# Antibody Fv Design Against a Bacterial DUF4314 Domain-Containing Protein

Target sequence: MNEWERLHQQAKRYQTEYPPGTRIMLLSTGRDPNPVEDQTRGTVKVVDDIGTLHCSFDNGRSLGVVPGEDSFRKLTEEELAEEQESGMTEDQGPVMGM

Starting Fv, each chain numbered sequentially: VH: QVQLQESGPGLVKPSETLSLTCTVSGGSISSRFLSWGWIRQPPGKGLEWIGSILYSGRTNYNPSLKSRVTISVDTSKNQFSLKMNSMTAADTAVYYCARGLEDTDDDGTVLNGEAFFYWGQGTLVTVSS VL: QSALTQPPSVSGAPGQRVAISCTGSSANIGAGNYVHWYQQLPRTAPKLLIYGNSYRPSGVPDRFSGSQSGTSASLVITGLQPEDEADYFCQSYDKSLHSAVFGTGTKVTVL

In silico complex, binder last:
């Protein structure tokens, strides 16, 4: 398999696996000179044509996550549920007195 | 998203050295399997590859320009740079930086050539007295 | 003098098919080196259109297709659209020049 075909197939796989809105946890940034801290959560905005995940991280950083250089994973269903509970708690202020 | 932005002087006097910097945002410059290239285009004319640098620091240069070109990386600033000595009027062009992929052997010899997936906006460099 | 030669211009009406040749040699395309294609709209940077002879990046419509045979490559545009009016450049690697080489460029005009 030529390298261009391998690249193309990998980029397509990641584009399907990580659609916009996917929540991830960054585990390691490899050799990034300005790393985002390990275990920082982020949202995938888009996966580009070479398979880089362009993410907005919850600490305000925007960074490309590079497969093969960086380690990351999707949030689990439990983690996603916890985020919804935290968001609801923060948004429940005015309504709680009813 | 990965973005590239060229910066540097737009006017250079003959015999002086051009120094351009490409700032990379939205991704690490030290990413594996990537190359970082400089390409130029004289006004109204075609594209000419100047050279490229791999994430490892290995460089490949257009042999016609090699004697006066240096490409380097500053990983702490997420930047790569072009220096070109002994500028003449023939060097007037739009200079682009680009993010590419290159298939090379272990010694950095190009096997299949680069493809340039993302380009900066380009910066016009005029060589004039 | 470029190692890759393209016709200076081609034209077609909306909806038609145009083809752009990229003629190389045994030192580049004929050595088995891949061909990439770039579209350059007026006053903009080139944009990758086709890589590895025939693969399209995301966002490039399938009416653009590339192929390679022998020492030459071809970019075909079917269903020609007004927004396809641009300059198109092929690119490969030349082993004798030890360089990435770009074609001479083709202006596509939509009538």
């Amino acid at each position: 398999m030529n390298e261009w075909e391998r690249l193309h197939q990998q980029a397509k796989r990641y584009q399907t696996e990580y659609p916009p809105g996917t929540r991830i946890m960054l585990l390691s940034t490899g050799r990034d000179p300005n790393p985002v801290e390990d275990q920082t959560r982020g949202t995938v905005k888009v996966v580009d044509d070479i398979g880089t995940l362009h993410c907005s991280f919850d600490n305000g950083r925007s960074l490309g996550v590079v497969p093969g250089e960086d380690s990351f994973r999707k949030l689990t269903e439990e983690e996603l549920a916890e985020e919804q509970e935290s968001g609801m708690t923060e948004d429940q202020g005015p309504v709680m007195g009813m | 998203q990965v973005q590239l932005q060229e910066s540097g002087p737009g006017l250079v006097k003959p015999s002086e050295t051009l120094s351009l910097t490409c700032t990379v945002s939205g991704g690490s410059i030290s990413s594996r399997f990537l190359s970082w290239g400089w390409i130029r285009q004289p006004p109204g004319k075609g594209l000419e590859w100047i050279g490229s640098i791999l994430y490892s620091g290995r460089t490949n240069y257009n042999p016609s320009l090699k004697s006066r070109v240096t490409i380097s990386v500053d990983t702490s600033k997420n930047q790569f740079s072009l220096k070109m000595n002994s500028m003449t009027a023939a060097d007037t062009a739009v200079y682009y930086c680009a993010r590419g992929l290159e298939d090379t052997d272990d010694d950095g010899t190009v096997l299949n050539g680069e493809a340039f997936f993302y380009w900066g906006q380009g910066t016009l460099v005029t060589v004039s007295s | 003098q470029s190692a890759l030669t393209q016709p200076p211009s081609v034209s077609g009406a909306p909806g038609q098919r145009v083809a752009i040749s990229c003629t190389g040699s045994s030192a580049n395309i004929g050595a088995g080196n891949y061909v990439h294609w770039y579209q350059q709209l007026p006053r903009t940077a080139p944009k990758l259109l086709i890589y590895g002879n025939s693969y399209r990046p995301s966002g490039v419509p399938d009416r653009f297709s590339g192929s390679q045979s022998g020492t030459s490559a071809s970019l075909v545009i079917t269903g020609l659209q007004p927004e396809d009016e641009a300059d198109y450049f092929c690119q490969s690697y030349d082993k004798s020049l030890h360089s990435a080489v770009f074609g001479t460029g083709t202006k596509v005009t939509v009538l």

All structures and binding effects described here were computed, not measured.

## Around target Trp4 and Asp49

Design 1 carried light-chain p.Tyr34Phe + p.Gly52Asn. Tyr34 had rested against target Asn2 and Trp4, while Gly52 only grazed Trp4. The pair was predicted to weaken binding greatly, and the complex could not be modelled reliably. Asparagine may have crowded the tryptophan, although the lost hydroxyl could also have mattered.

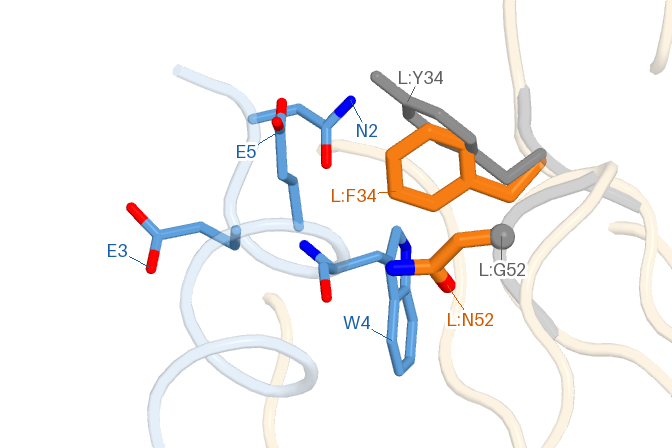
Light-chain p.Tyr34Phe + p.Gly52Asn overlaid on the earlier pose near target Asn2 and Trp4, with old side chains gray, new ones orange and target residues blue. Only one of the repeated predictions is pictured each time, with dashes for its possible hydrogen bonds; only those that persist from model to model count as bonds in the text.

Design 2 combined heavy-chain p.Ala115Gly + light-chain p.His36Arg, at positions that both touched target Trp4. It came out far behind in the prediction, with no dependable pose. Removing a methyl group and adding a long cation plausibly spoiled the fit around the indole.

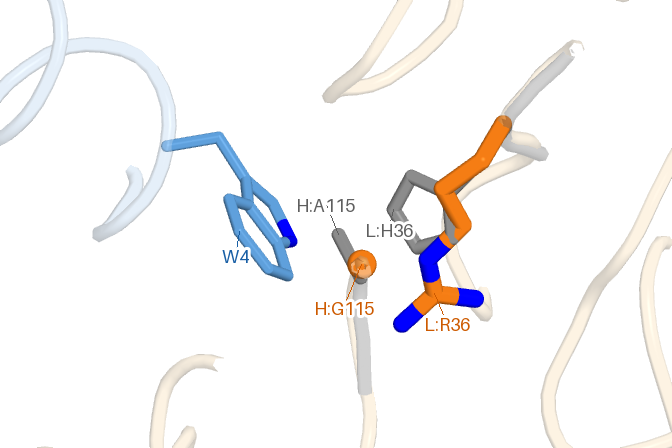
Heavy-chain p.Ala115Gly + light-chain p.His36Arg overlaid on the earlier pose beside target Trp4.

Design 3 introduced heavy-chain p.Arg32Tyr + light-chain p.Pro57Arg + p.Ser58Asn. Arg32 had formed a salt bridge with target Glu69, close to the like-charged target Arg31. Pro57 lay against target Asp49, and Ser58 hydrogen-bonded to target Gln15 and Asp49. The design was inferior by the score and its placement uncertain. Losing the salt bridge or disturbing those bonds could have been responsible.

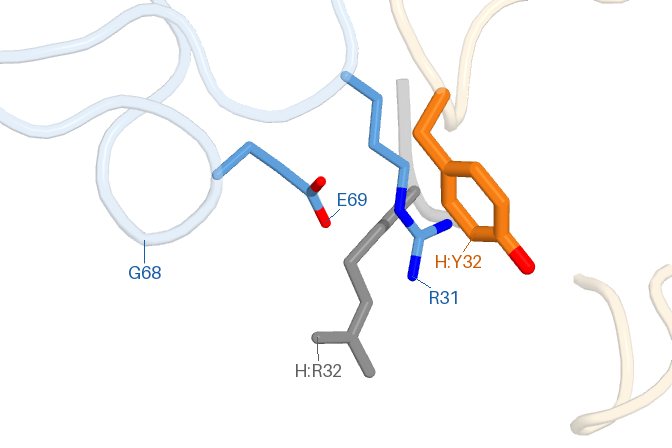
Heavy-chain p.Arg32Tyr near target Arg31 and Glu69.

In design 4, heavy-chain p.Ser30Gly + p.Arg32Gly + p.Phe117His replaced a serine without steady contacts, the same arginine, and a ring lying against target Trp4, Asp49 and Ile50. These substitutions were predicted to be deleterious, and no reliable pose emerged. Glycines may have loosened CDR-H1, while histidine offered a largely hydrophobic site a more polar ring.

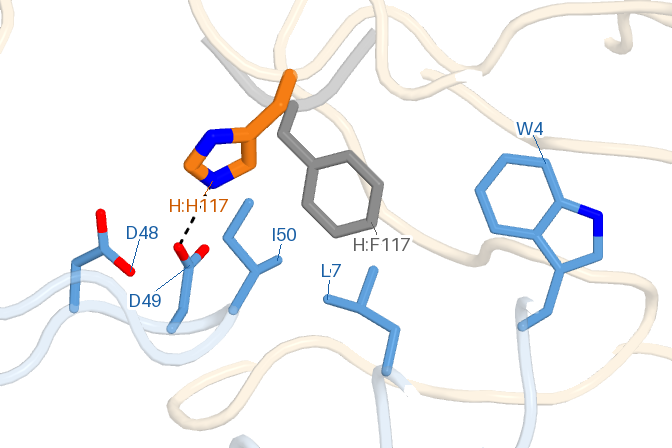
Heavy-chain p.Phe117His among target Trp4, Asp49 and Ile50.

Design 5 comprised heavy-chain p.Leu34Ile + p.Tyr118Asn + light-chain p.Tyr51Phe. Leu34 had touched target Ile50. Tyr118 lay against target Asp48 and hydrogen-bonded to the Asp49 backbone, while Tyr51 contacted target Trp4 and hydrogen-bonded to His8. Binding was predicted to weaken, with the geometry unresolved. Loss of the tyrosine hydroxyls was one possible cause.

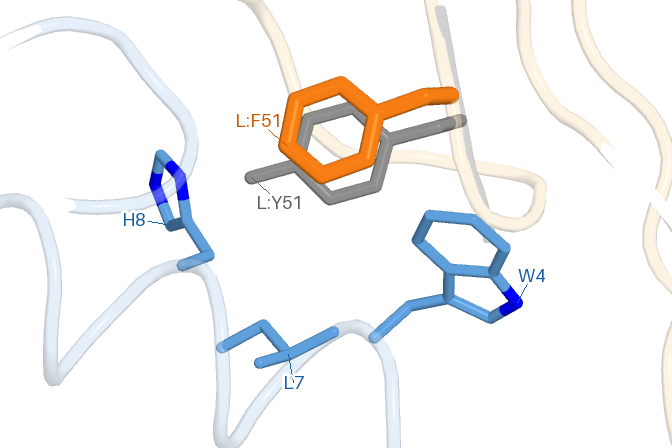
Light-chain p.Tyr51Phe beside target Trp4 and His8.

Design 6 paired heavy-chain p.Phe117His + light-chain p.Tyr55Asn, the tyrosine having covered target Trp4, Glu5 and His8. It was markedly inferior by the score and could not be confidently placed. Both replacements probably withdrew nonpolar surface from Trp4.

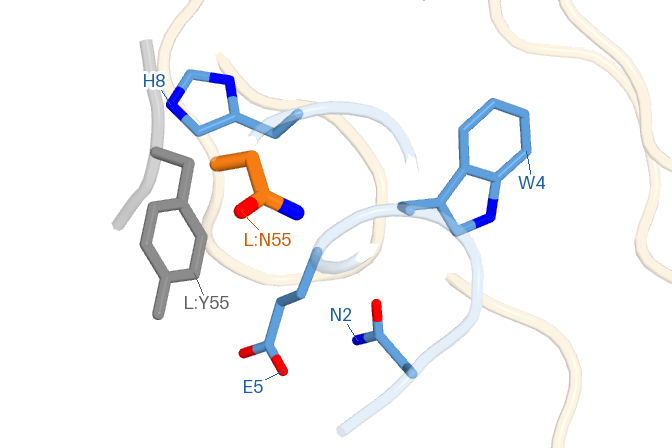
Light-chain p.Tyr55Asn near target Trp4, Glu5 and His8.

Design 7, heavy-chain p.Phe117Tyr + light-chain p.Ser58His, altered two neighbours of target Asp49. The prediction put it far behind, without a trustworthy pose. Either larger side chain might have overfilled its site.

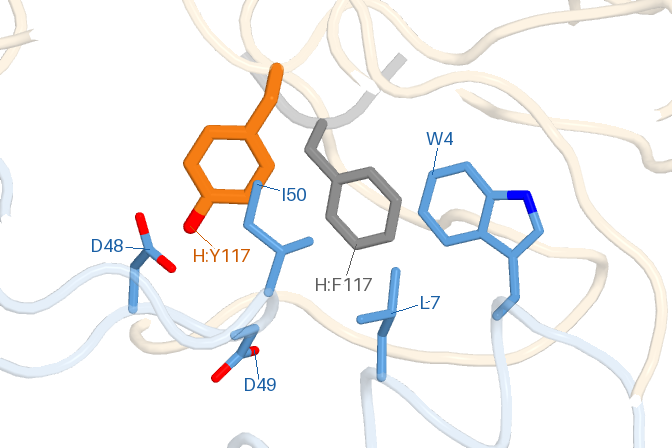
Heavy-chain p.Phe117Tyr among target Trp4, Asp49 and Ile50.

## CDR-H3 and the loops facing the target's N-terminal helix

Design 8 made one substitution, heavy-chain p.Asp103Glu, where the aspartate had scarcely reached target Glu3. It was predicted to strengthen binding and replaced the starting Fv as the working design. The glutamate now packed against Glu3. Since the charge was unchanged, the extra methylene's reach probably accounted for the gain.

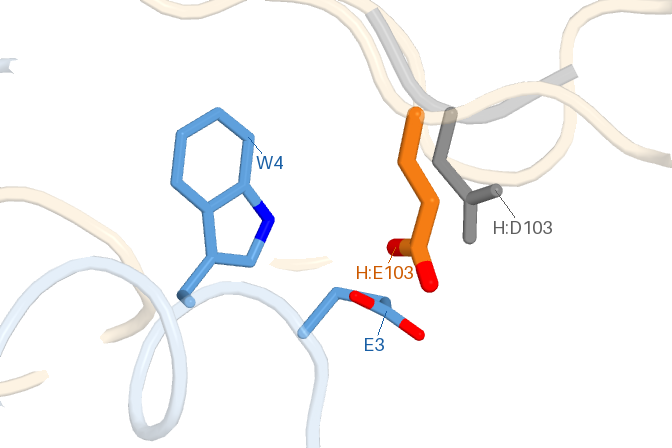
Heavy-chain p.Asp103Glu beside target Glu3 and Trp4.

Design 9 added heavy-chain p.Ser30Val + light-chain p.His36Tyr. Ser30 had brushed target Arg31 and Pro33, and His36 lay against target Trp4. The pair was predicted to be strongly deleterious, leaving the binding mode undefined. As with arginine, a larger residue at light-chain position 36 may have crowded the tryptophan.

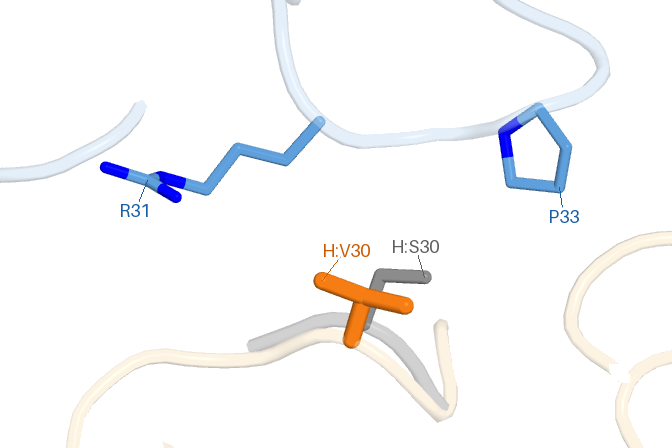
Heavy-chain p.Ser30Val overlaid on the earlier pose near target Arg31 and Pro33.

Design 10 carried heavy-chain p.Tyr55Phe + p.Leu101Asp + light-chain p.Tyr55Asn. The heavy-chain tyrosine had grazed target Arg31, and Leu101 contacted target Trp4 and Leu7. The light-chain tyrosine retained its helix contacts and by now hydrogen-bonded to target Glu5. This design was far inferior by the score and yielded no credible pose. A carboxylate against hydrophobic residues was probably costly, as was losing the light-chain ring.

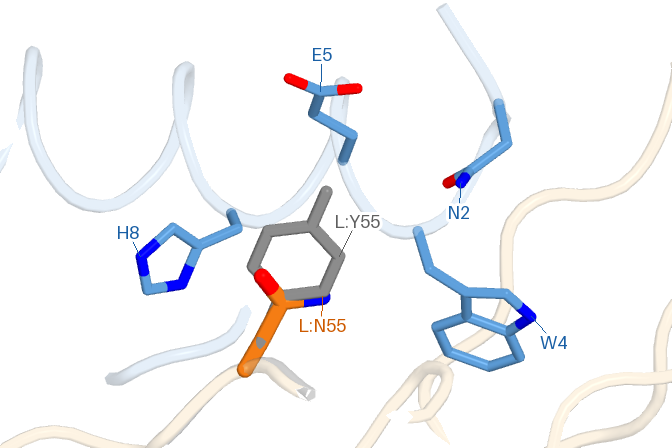
Light-chain p.Tyr55Asn overlaid on the earlier pose near target Trp4, Glu5 and His8.

In design 11, light-chain p.Tyr55Asp + p.Ser58Asp replaced hydrogen-bond partners of target Glu5 and Asp49, respectively. Binding was predicted to weaken sharply, and the pose was indeterminate. Both aspartates would have faced acidic residues, suggesting repulsion in addition to lost packing.

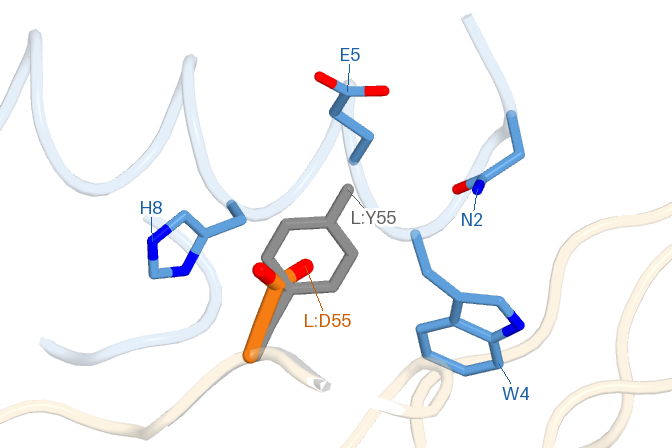
Light-chain p.Tyr55Asp overlaid on the earlier pose near target Trp4, Glu5 and His8.

Design 12 tested heavy-chain p.Ala115Pro alone, at a point of contact with target Trp4. It fell far behind in the prediction and gave no reliable complex. Proline, which restricts the backbone and lacks an amide hydrogen, may have distorted CDR-H3.

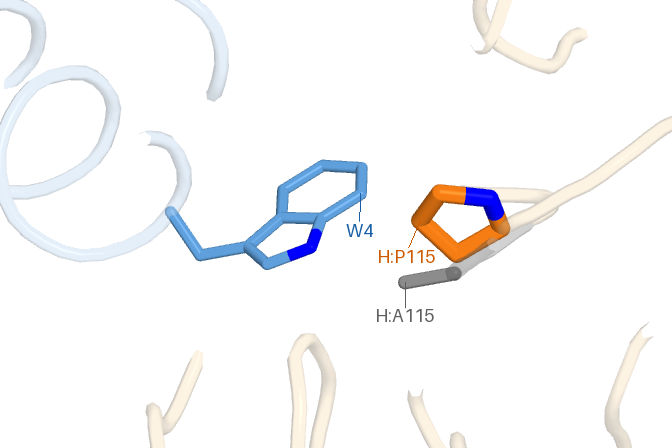
Heavy-chain p.Ala115Pro beside target Trp4.

## CDR-H1 and the surface around target Ile50

Design 13 combined heavy-chain p.Leu34Pro + light-chain p.Ser58Thr. The leucine had touched target Ile50, and the serine hydrogen-bonded to target Gln15 and Asp49. The pair was predicted to be beneficial and entered the working design. Threonine, also a small hydroxyl residue, preserved the serine's bonds. However, Pro34 made no steady contact and light-chain Tyr55 lost its bond to target Glu5, so the contacts did not explain the gain.

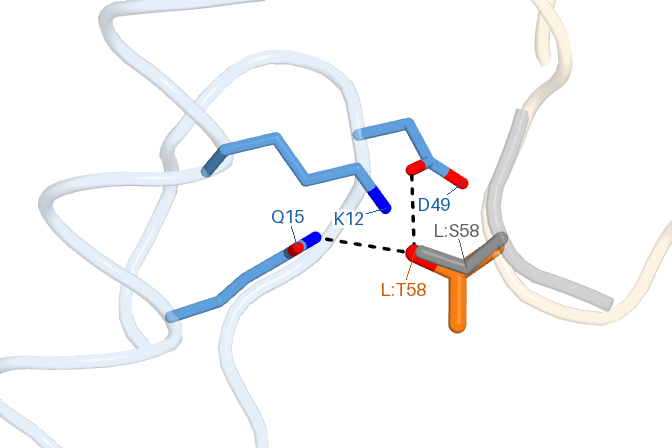
Light-chain p.Ser58Thr near target Gln15 and Asp49.

Design 14 introduced heavy-chain p.Ser30Thr + p.Phe33Leu + light-chain p.Tyr34Arg. Ser30 had skimmed target Pro33 and Glu69, Phe33 rested on target Val66, and Tyr34 contacted target Asn2 and Trp4, hydrogen-bonding to the former. The combination was predicted to be neutral and was not retained.

Thr30 packed against target Arg31 and hydrogen-bonded to its backbone. Heavy-chain Ser28 gained contact with target Asp32, and heavy-chain Ser31 bonded to target Glu69. Conversely, Leu33 only grazed target Ile50 and Val66, and Arg34 kept the packing but not the hydrogen bond. Gains and losses apparently cancelled.

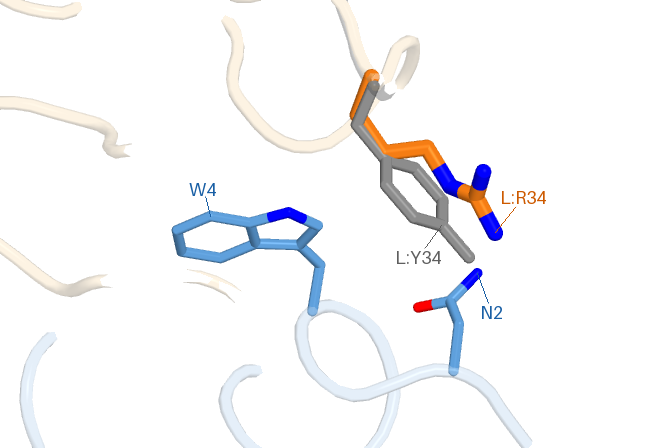
Light-chain p.Tyr34Arg beside target Asn2 and Trp4.

Design 15 comprised heavy-chain p.Ser30Val + p.Phe33Gln + light-chain p.Thr58Ser, changing the same two CDR-H1 residues and restoring serine beside target Gln15 and Asp49. It was superior by the score and became the working design.

Val30 packed against target Arg31. Gln33 lay against target Ile50, hydrogen-bonded to that residue's backbone, and used its own backbone to bond to target Glu69. Ser58 kept the existing bonds, while heavy-chain Ser31 gained a bond to target Glu69 and light-chain Pro57 regained contact with target Asp49. Glutamine's amide plausibly satisfied exposed backbone as phenylalanine could not, although its contribution was not isolated. Valine's presence here also pointed to light-chain p.His36Tyr as the likelier liability in design 9.

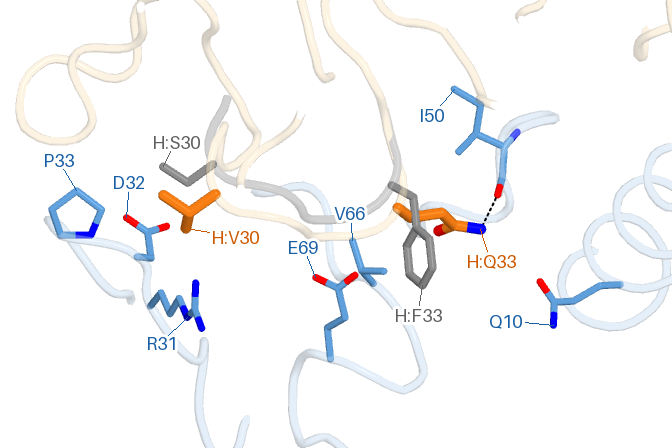
Heavy-chain p.Phe33Gln + p.Ser30Val near target Arg31, Ile50, Val66 and Glu69.

## Heavy-chain contacts with target Trp4 and Gly64

Design 16 applied heavy-chain p.Ala115Pro to this background, where the alanine still touched target Trp4. It was predicted to weaken binding greatly. Proline kept that contact, and heavy-chain Thr104 gained a backbone hydrogen bond to target Glu3. However, heavy-chain Val2 lost its bond to target His54, Gln33 lost its packing against target Ile50, and Arg32 moved away from target Arg31. These distant changes suggested that an altered CDR-H3 had shifted the heavy chain on the target.

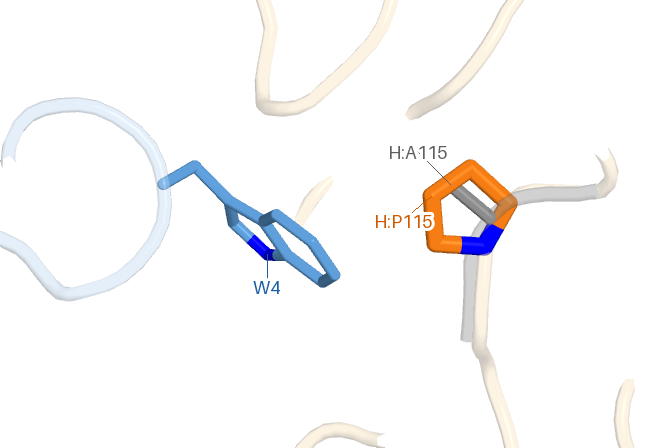
Heavy-chain p.Ala115Pro against target Trp4.

Design 17, heavy-chain p.Gly27Asp, replaced a glycine that had lightly touched target Leu63 and Gly64. It came out behind in the prediction. The aspartate merely brushed target Thr52 and Gly64. Heavy-chain Gly26 exchanged its backbone bond with target Gly64 for one with His54, Val2 lost its bond to target His54, and Val30 lost its packing against target Arg31. Glycine probably permitted a close backbone approach that aspartate disrupted.

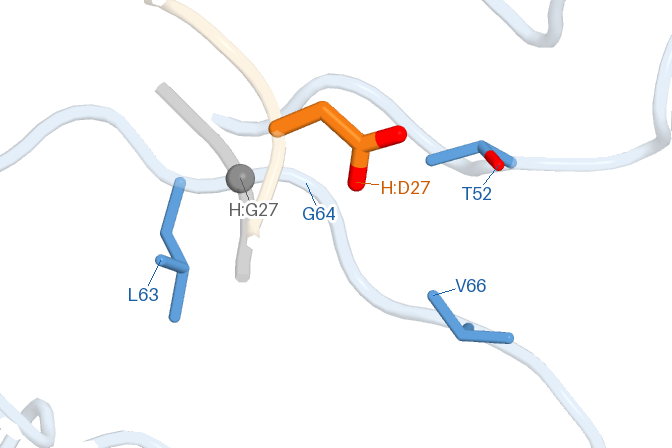
Heavy-chain p.Gly27Asp near target Thr52, Leu63 and Gly64.

## The interface as a whole

Design 15 was the best overall, far superior to the starting Fv by the score, with a moderately confident predicted interface. It retained heavy-chain p.Ser30Val + p.Phe33Gln + p.Leu34Pro + p.Asp103Glu and the original light chain.

Final sequence: VH: QVQLQESGPGLVKPSETLSLTCTVSGGSIVSRQPSWGWIRQPPGKGLEWIGSILYSGRTNYNPSLKSRVTISVDTSKNQFSLKMNSMTAADTAVYYCARGLEETDDDGTVLNGEAFFYWGQGTLVTVSS VL: QSALTQPPSVSGAPGQRVAISCTGSSANIGAGNYVHWYQQLPRTAPKLLIYGNSYRPSGVPDRFSGSQSGTSASLVITGLQPEDEADYFCQSYDKSLHSAVFGTGTKVTVL

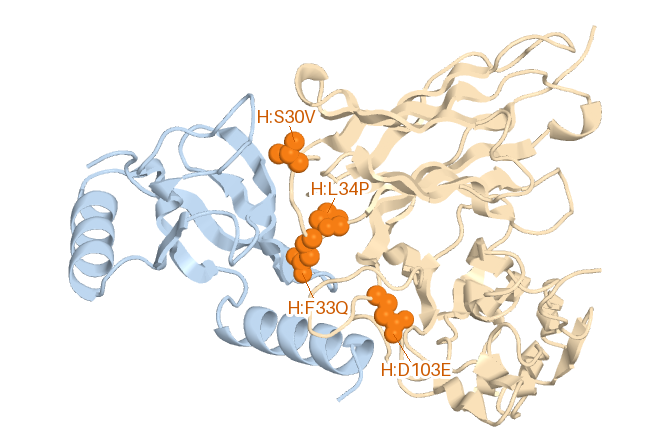
The final complex, with the target pale blue, the binder pale orange and side chains differing from the start as orange spheres.

The predictions favored a close-fitting enclosure of target Trp4: hydrophobic heavy-chain Leu101 and Phe117, small heavy-chain Ala115, and light-chain His36, Tyr51 and Tyr55. Around target Asp49, they favored tyrosine at heavy-chain position 118 and serine or threonine at light-chain position 58. Elsewhere on the heavy chain, they preferred glutamate's reach at 103, glycine at 27, and a CDR-H1 with Val30 against target Arg31, Arg32 against target Glu69, and Gln33 bonding to the target Ile50 backbone.

Proline at heavy-chain position 115 and aspartate at heavy-chain position 27 were each disfavored alone. On the weaker evidence of combined substitutions, the predictions also argued against enlarging light-chain His36, making the hydrophobic contacts with target Trp4 more polar, and placing acidic side chains opposite target Glu5 and Asp49.